# Residue replacements in a minibinder against a Comamonas DUF4252 protein

The target is a DUF4252 domain-containing protein from Comamonas. The site considered here combines a helical face, bearing both nonpolar and polar side chains, with neighbouring strands whose backbones offer hydrogen bonds.

Target sequence: MHRTITAIALSLALLTAHPAANASNPFAPTESQCAAIFKAAGDKYAGMWLGEDSKLVLGLTSPVELDREIQQMLHIVYVPYSMAELQRLHKQIVLKKFNNNQYITGSQIDYKMNRIVITTQKENLSKAMSLFEDQGIDVKMVHFKAQHTTVTFMPLVDEGSCKGPSH

Starting minibinder, 89 residues: SIEIYVKLLKKLLKDLDAEVEAKGDSITITVDDEKLEGDAKAIAMAVAIRMAEDSDDFGYKLPSPLTKKELKKLPKYVKEVDKLVKKLD

Structure prediction before any mutation:
Amino acid sequence: MHRTITAIALSLALLTAHPAANASNPFAPTESQCAAIFKAAGDKYAGMWLGEDSKLVLGLTSPVELDREIQQMLHIVYVPYSMAELQRLHKQIVLKKFNNNQYITGSQIDYKMNRIVITTQKENLSKAMSLFEDQGIDVKMVHFKAQHTTVTFMPLVDEGSCKGPSH
Amino acid sequence: SIEIYVKLLKKLLKDLDAEVEAKGDSITITVDDEKLEGDAKAIAMAVAIRMAEDSDDFGYKLPSPLTKKELKKLPKYVKEVDKLVKKLD
């Protein structure tokens, strides 16, 4: 019997997105509206997050048809990379090109940046960038950030679904 | 310290009936009668990589980069973690 290590409460956060909780925020989509957003976005989906004005931001690589009511609930931004593209490259970096980890201390997808963020120690920044280029990684999809880090290997952000505002 | 890796691994592997122990500078993960022993950072990264196969999105951070020695062992550790994960009924 195998239980996925991802018994992470990500599905629990989705289950707690009760319509009544959404009703306390008039700009939050319902569960059925969230499903409609993902269905309409399809391969053009590029992330979703709560904006500064408490309005949900939807990233898309190109326009999609959305119900007028749903469209009015969203702030849509157009970005170059789909979530599927970012996820595929991120897994390639972590799973298939282990040598890439030589100079970095972390990686994650950043929905607001529409990029993979690679964390490095300050002294390794140039080496990390050169290594990624030499490995044929599309560095336009990557943002390198020099910072101190600590240990974590859990998802650092939600799955980019309609989970509502960050808590 | 090695203990932070032990805590994180225990949390991540709680559903696998896994035992996680520190022995000096190494970590041992035991599931049933199967053991995986190795450098703490490399083992932690191997678990993170295996979790990435089951998730559409994940992230990781480490206090320092993997060494060349750890990187060389990483494919083997990922394979061994996969075996531990897939052996459960």

All complexes described here are predictions, and each outcome rests on a computed assessment of the interface rather than on a measurement.

In the starting model, binder Tyr60, Lys61 and Leu62 form a strand that pairs with the backbones of target Ser107, Thr152 and Thr105, respectively. The binder's first helix lies against target Val151 and Phe153, its second against Leu95, Phe98 and Phe153, and its third against Phe98, Asn101 and Gln102. Every replacement is made in the binder, on the best design so far, and is judged against that design.

## Design 1: P65S

Replacing Pro65, in the loop after the binder's pairing strand, with serine is predicted to be severely damaging. The proline rests against target Gln102, Tyr103, Thr105 and Gln121, whereas the serine design cannot be placed reliably on the target. Serine has less nonpolar surface and allows more backbone freedom, so it may fail to hold the loop in shape. The starting design is retained.

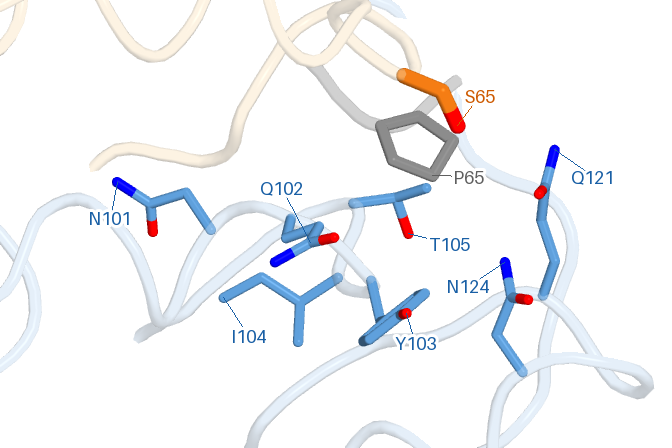
P65S laid onto the earlier pose, with the old side chain gray, the new one orange and target residues, including Gln102, Tyr103, Thr105 and Gln121, blue. Each close-up shows one of several predicted models, with close polar atoms joined by dashes; the description keeps to bonds found in a majority of the models.

## Design 2: P65Y

Tyrosine at the same loop position is far inferior by the score. Again, no dependable arrangement of the complex emerges to compare with the proline's contacts. Since neither a small polar residue nor a large aromatic one substitutes, the likely requirement is proline's compact ring and restricted backbone. Pro65 stays.

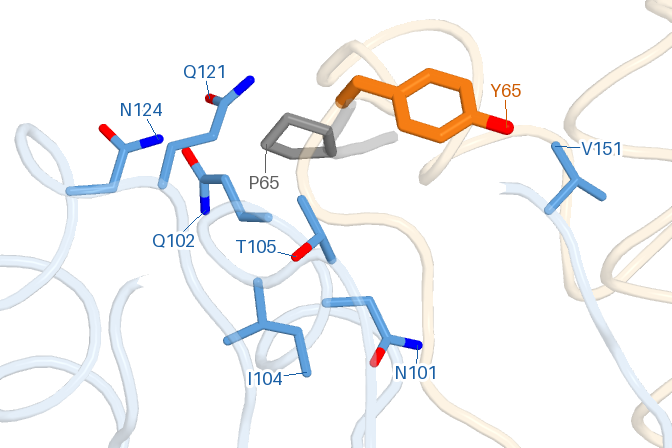
P65Y laid onto the earlier pose, with target Asn101, Gln102, Thr105 and Gln121.

## Design 3: D56Q and F58S

Together, D56Q and F58S, in the loop leading into the pairing strand, are predicted to be highly damaging. Beforehand, binder Asp56 lies against target Gln87, and binder Phe58 makes a backbone hydrogen bond with target His90. Afterwards the binder's placement is too uncertain to assign contacts. Losing either a negative charge or an aromatic ring could unsettle this loop, but the design does not separate the two. Neither replacement is kept.

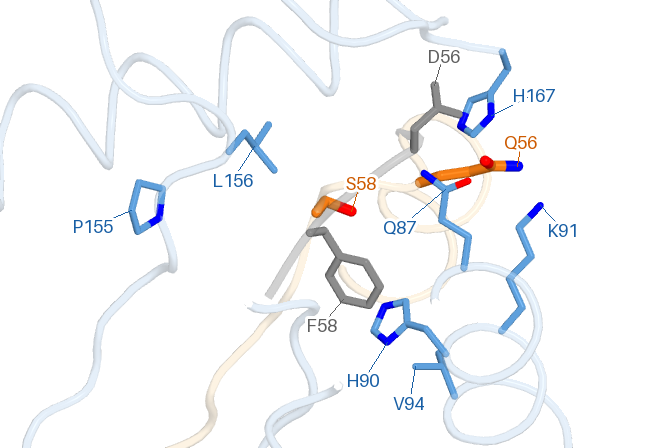
D56Q and F58S, with target Gln87, His90, Lys91 and Pro155.

## Design 4: D89I

D89I, at the binder's C-terminus, is predicted to be strongly advantageous. The aspartate only grazes target His2, and the isoleucine has no persistent target partner, so direct contacts do not explain the gain. An aliphatic side chain may settle the end of the third helix better than a charged one, although this is conjecture. This becomes the best design so far, and Ile89 is carried forward.

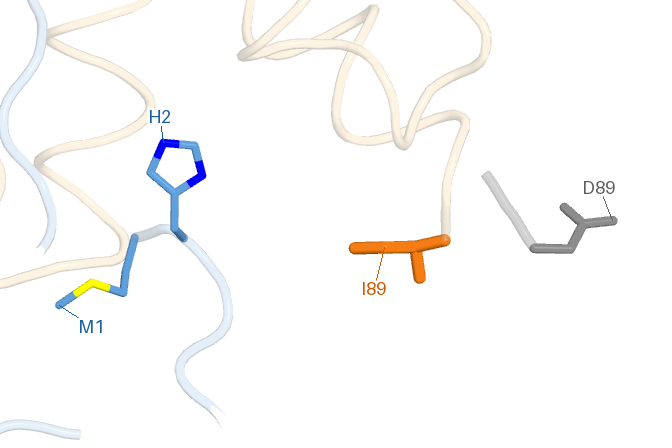
D89I, with target Met1 and His2.

## Design 5: L8G and D57T

Combining L8G in the first helix with D57T in the loop before the pairing strand gives a design that is superior by the score. Binder Leu8 sits against target Val151 and Phe153, which glycine scarcely reaches. Binder Asp57 hydrogen-bonds to target Gln87 and Tyr111, whereas threonine fits against Gln87 and Val157, a mixed surface that may suit its hydroxyl and methyl groups.

Elsewhere, binder Leu9 gains contact with target Phe153, while binder Tyr60 and Pro63 lose their respective contacts with target Phe153 and Val151. Neither replacement can be credited alone, and both join Ile89 in the best design so far.

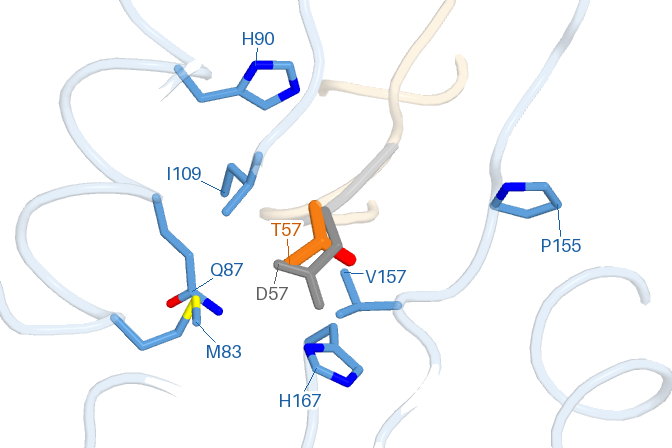
D57T, with target Gln87, His90, Pro155 and Val157.

## Design 6: T57N

Asparagine at loop position 57 is predicted to be damaging. In place of threonine's packing against target Gln87 and Val157, it hydrogen-bonds to Gln87 and meets target Ala13 through both packing and backbone pairing. The binder moves, losing backbone hydrogen bonds from its Glu53 to target Lys91 and from its Leu62 to target Thr149. A hydrogen bond to Gln87 appears insufficient to make up for threonine's fit, and Thr57 is retained.

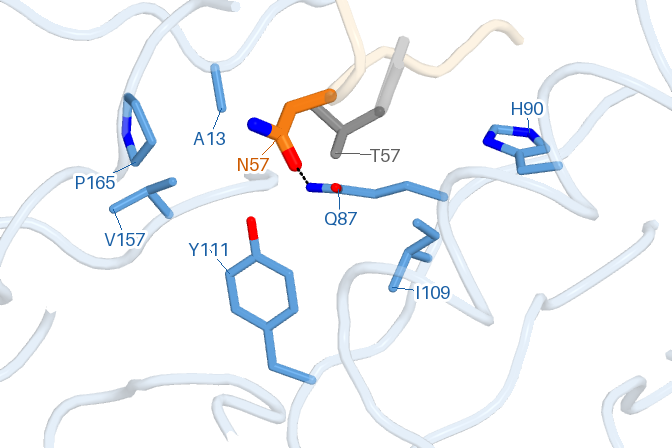
T57N, with target Ala13, Gln87, Tyr111 and Val157.

## Design 7: D54Q

The D54Q design, altered in the second helix, is far inferior by the score and is set aside. Neither residue maintains contact with the target, yet the binder is repositioned. Its Ile4 and Tyr5 leave target Val151, and its Leu9 leaves target Phe153. Binder Asp25 and Ile27 instead pair with the backbones of Leu12 and Leu10 in the target's N-terminal segment. The effect seems indirect, perhaps reflecting a role for the aspartate within the binder.

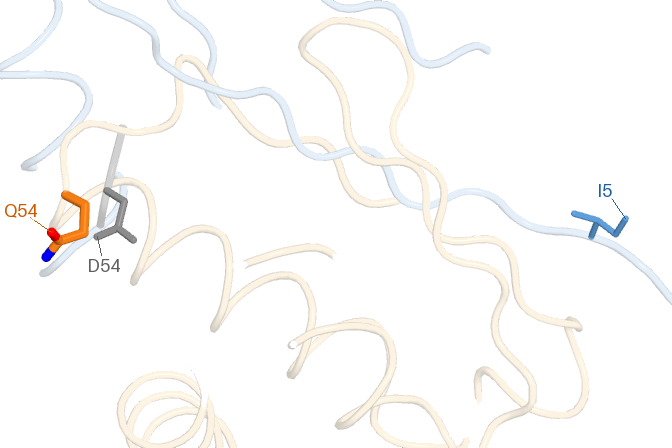
D54Q, with target Ile5.

## Design 8: D17N and L88P

D17N, in a loop, and L88P, in the third helix, are jointly predicted to be very damaging. Neither position engages the target consistently, before or after. In the altered pose, binder Thr57 hydrogen-bonds to target Gln87 and binder Lys61 meets target Val151, but the first helix loses contacts with Val151 and Phe153. Proline lacks the amide hydrogen used in helical bonding and may fray the helix, though D17N could also contribute. Neither is adopted.

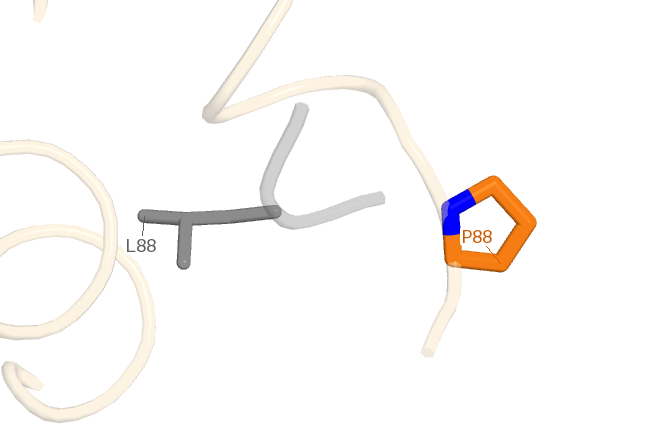
L88P, with the old binder laid onto the new pose and no target residue near enough to draw.

## Design 9: I89Y

Exchanging the terminal isoleucine for tyrosine makes the design markedly inferior by the score. Like isoleucine, tyrosine finds no lasting target partner, but the binder shifts and its Ile4, Tyr5 and Leu9 lose their hold on target Val151 and Phe153. The results for aspartate and tyrosine together suggest an indirect preference for a compact aliphatic residue here. Ile89 stays.

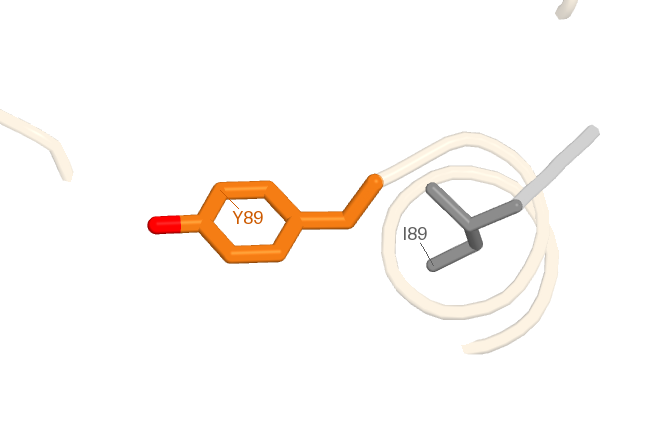
I89Y, with the old binder laid onto the new pose and no target residue within drawing range.

## Design 10: D56Q

On its own, the loop replacement D56Q is predicted to be strongly damaging. In the best design so far, Asp56 lies against target Gln87 and Lys91 and forms a salt bridge with the lysine. Neutral glutamine cannot form that ion pair and keeps no regular target contact. The binder gives up first-helix contacts and engages target Leu10 and Leu12. The negative charge probably helps to position the loop, and Asp56 is kept. Its loss may also account for part of the result in design 3.

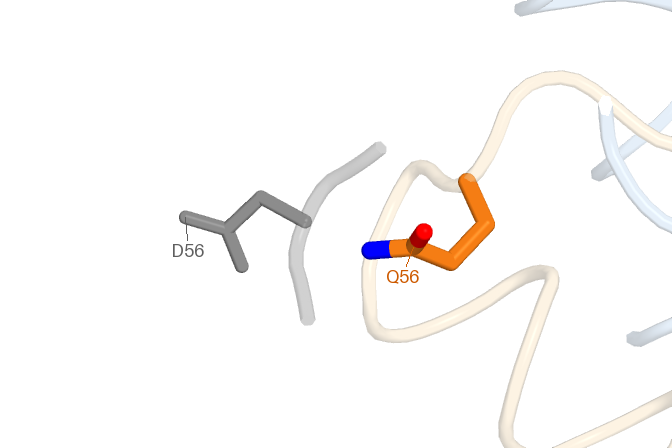
D56Q, with the old binder laid onto the new pose and no target residue close enough to appear.

## Design 11: Y5F

Y5F, which removes a hydroxyl from the first helix, is far inferior by the score. Tyrosine rests on target Val151, whereas phenylalanine holds no stable contact. Binder Ile4, Leu9 and Leu12 also leave the target's Val151 and Phe153 patch, and new contacts form with target Ile5, Ala7 and Leu12. The hydroxyl appears to matter, although the tyrosine's packing does not reveal why. Tyr5 is retained.

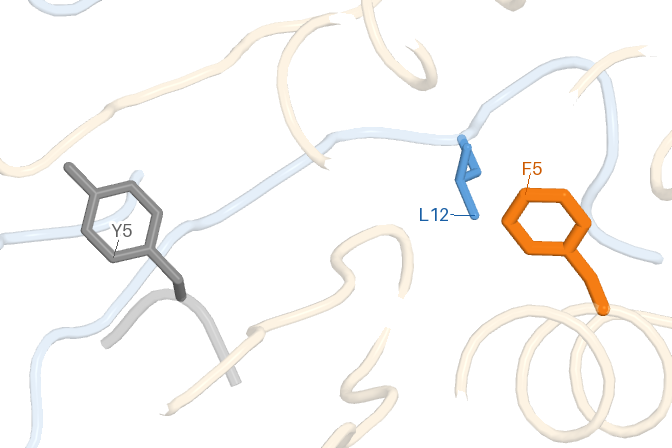
Y5F, with the old binder laid onto the new pose and target Leu12 drawn.

## Design 12: L16H and M45W

Pairing L16H in a loop with M45W in the second helix is predicted to be severely damaging. Binder Leu16 has no sustained target contact, while Met45 lies against target Asn101. With both replaced, the complex cannot be modelled with confidence. A rigid indole may not fit where flexible methionine does, or histidine may disturb the binder's own packing. The effects are not separable, and both replacements are dropped.

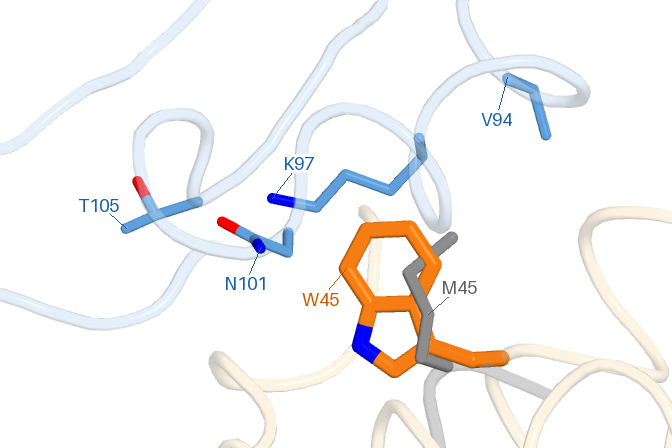
M45W, with target Val94, Lys97, Asn101 and Thr105.

## Design 13: P63V and L88R

The design carrying P63V, just after the pairing strand, and L88R, in the third helix, is much inferior by the score. Binder Pro63 touches target Thr150, whereas valine meets target Thr6 and Ala7 in a rearranged complex. Position 88 still lacks a regular target partner. The binder pairs with the target's N-terminal backbone and loses first-helix contacts. A looser loop or a charge in place of a nonpolar helix residue could be responsible, and neither change is carried forward.

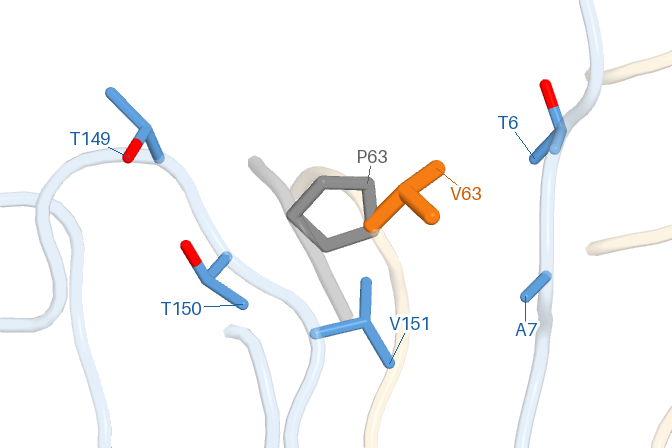
P63V, with target Thr6, Ala7, Thr150 and Val151.

## Design 14: K61E

Reversing a charge in the pairing strand with K61E is predicted to be damaging. Lysine lies along target Thr149 and Met154 while its backbone pairs with target Thr152. Glutamate pairs instead with target Ala9, and the shifted binder loses hydrogen bonds from its Tyr60 to target Asn101 and from its Leu62 to target Thr149. Lysine's long aliphatic stem may suit the threonine and methionine surface better than a shorter, acidic side chain. Lys61 stays.

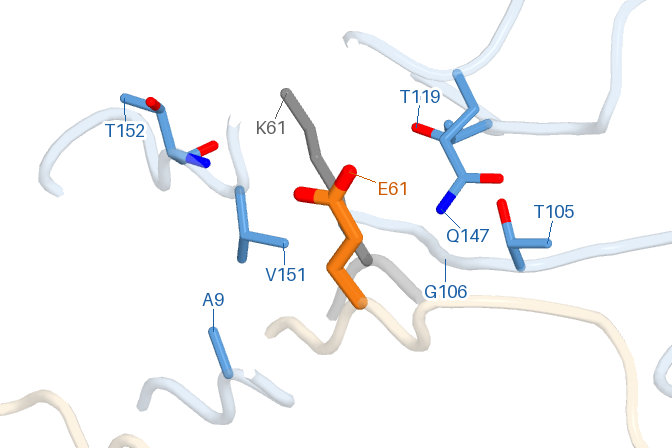
K61E, with target Ala9, Thr105, Val151 and Thr152.

## Design 15: V85Q

With V85Q in the third helix, the design is inferior by the score, and by a wide margin. Neither side chain has an enduring target contact, so the interface offers no direct explanation. The first helix again loses packing against target Val151 and Phe153, while binder Asp25, Ile27 and Ile29 pair with the target's N-terminal segment. Polar glutamine may weaken the binder's internal packing. Val85 is retained.

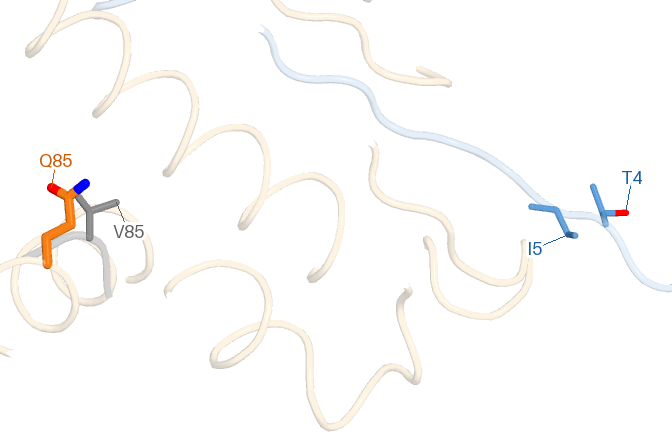
V85Q, with target Thr4 and Ile5.

## Design 16: K61Q and P63L

K61Q in the pairing strand, together with P63L in the following loop, is predicted to be highly damaging. Glutamine exchanges lysine's backbone partner, target Thr152, for Ala9 and hydrogen-bonds to target Thr105, Thr119 and Gln147. Leucine lies against target Thr6 and Ala7 rather than proline's partner, Thr150. The new interactions apparently fail to offset the altered strand pairing and lost first-helix contacts. Neither replacement can be blamed alone, and neither is kept.

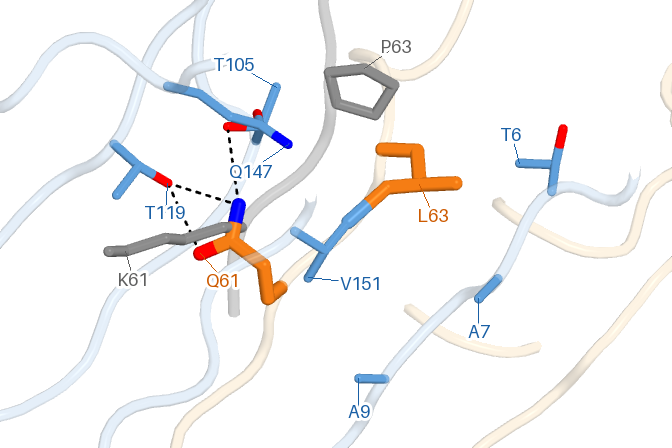
K61Q and P63L, with target Thr6, Ala7, Ala9, Thr105, Thr119 and Gln147.

## The design with L8G, D57T and D89I

Design 5 ranks highest overall. It is far superior to the start by the score, and its interface is predicted with confidence.

Final sequence: SIEIYVKGLKKLLKDLDAEVEAKGDSITITVDDEKLEGDAKAIAMAVAIRMAEDSDTFGYKLPSPLTKKELKKLPKYVKEVDKLVKKLI

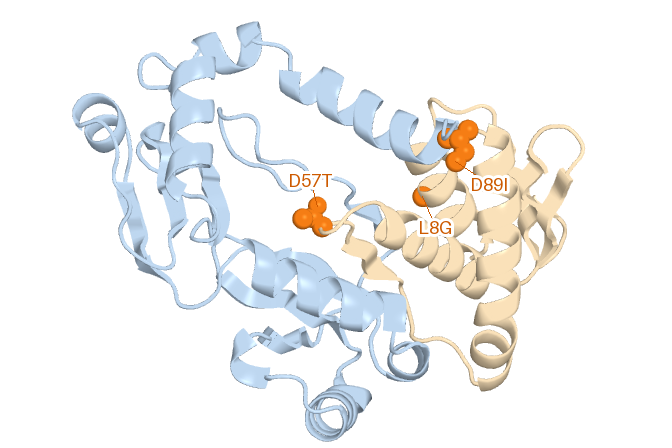
The whole final complex, with the target pale blue, the binder pale orange and the side chains that differ from the start (L8G, D57T and D89I) as orange spheres.

## What the target wants from a binder

The predictions favor a binder strand at positions 59 to 62 that pairs with target Met154, Ser107, Thr152 and Thr105. In the preferred model it carries a tyrosine at 60, hydrogen-bonded to target Asn101, and a long lysine side chain at 61. The preceding loop does best with an acidic residue at 56 facing target Lys91 and with threonine rather than asparagine at 57, beside target Gln87 and Val157. The following loop favors proline at 65. Support for keeping binder Met45, Phe58 and Pro63 is less direct, because they are replaced only in pairs of changes.

Largely nonpolar helix faces complete the modelled interface. Binder Ile4 and Tyr5 cover target Val151, with tyrosine preferred to phenylalanine. Binder Leu9, Leu12 and Ala48 meet target Phe153, and binder Ile49, Leu71, Leu74, Pro75 and Val78 surround target Phe98. Among binder positions without lasting target contact, the predictions favor Asp54 and the branched aliphatic residues Val85 and Ile89. They disfavor replacements that remove the salt bridge, disturb the strand pairing or draw the first helix off target Val151 and Phe153, even when new contacts with the target's N-terminal segment appear in exchange.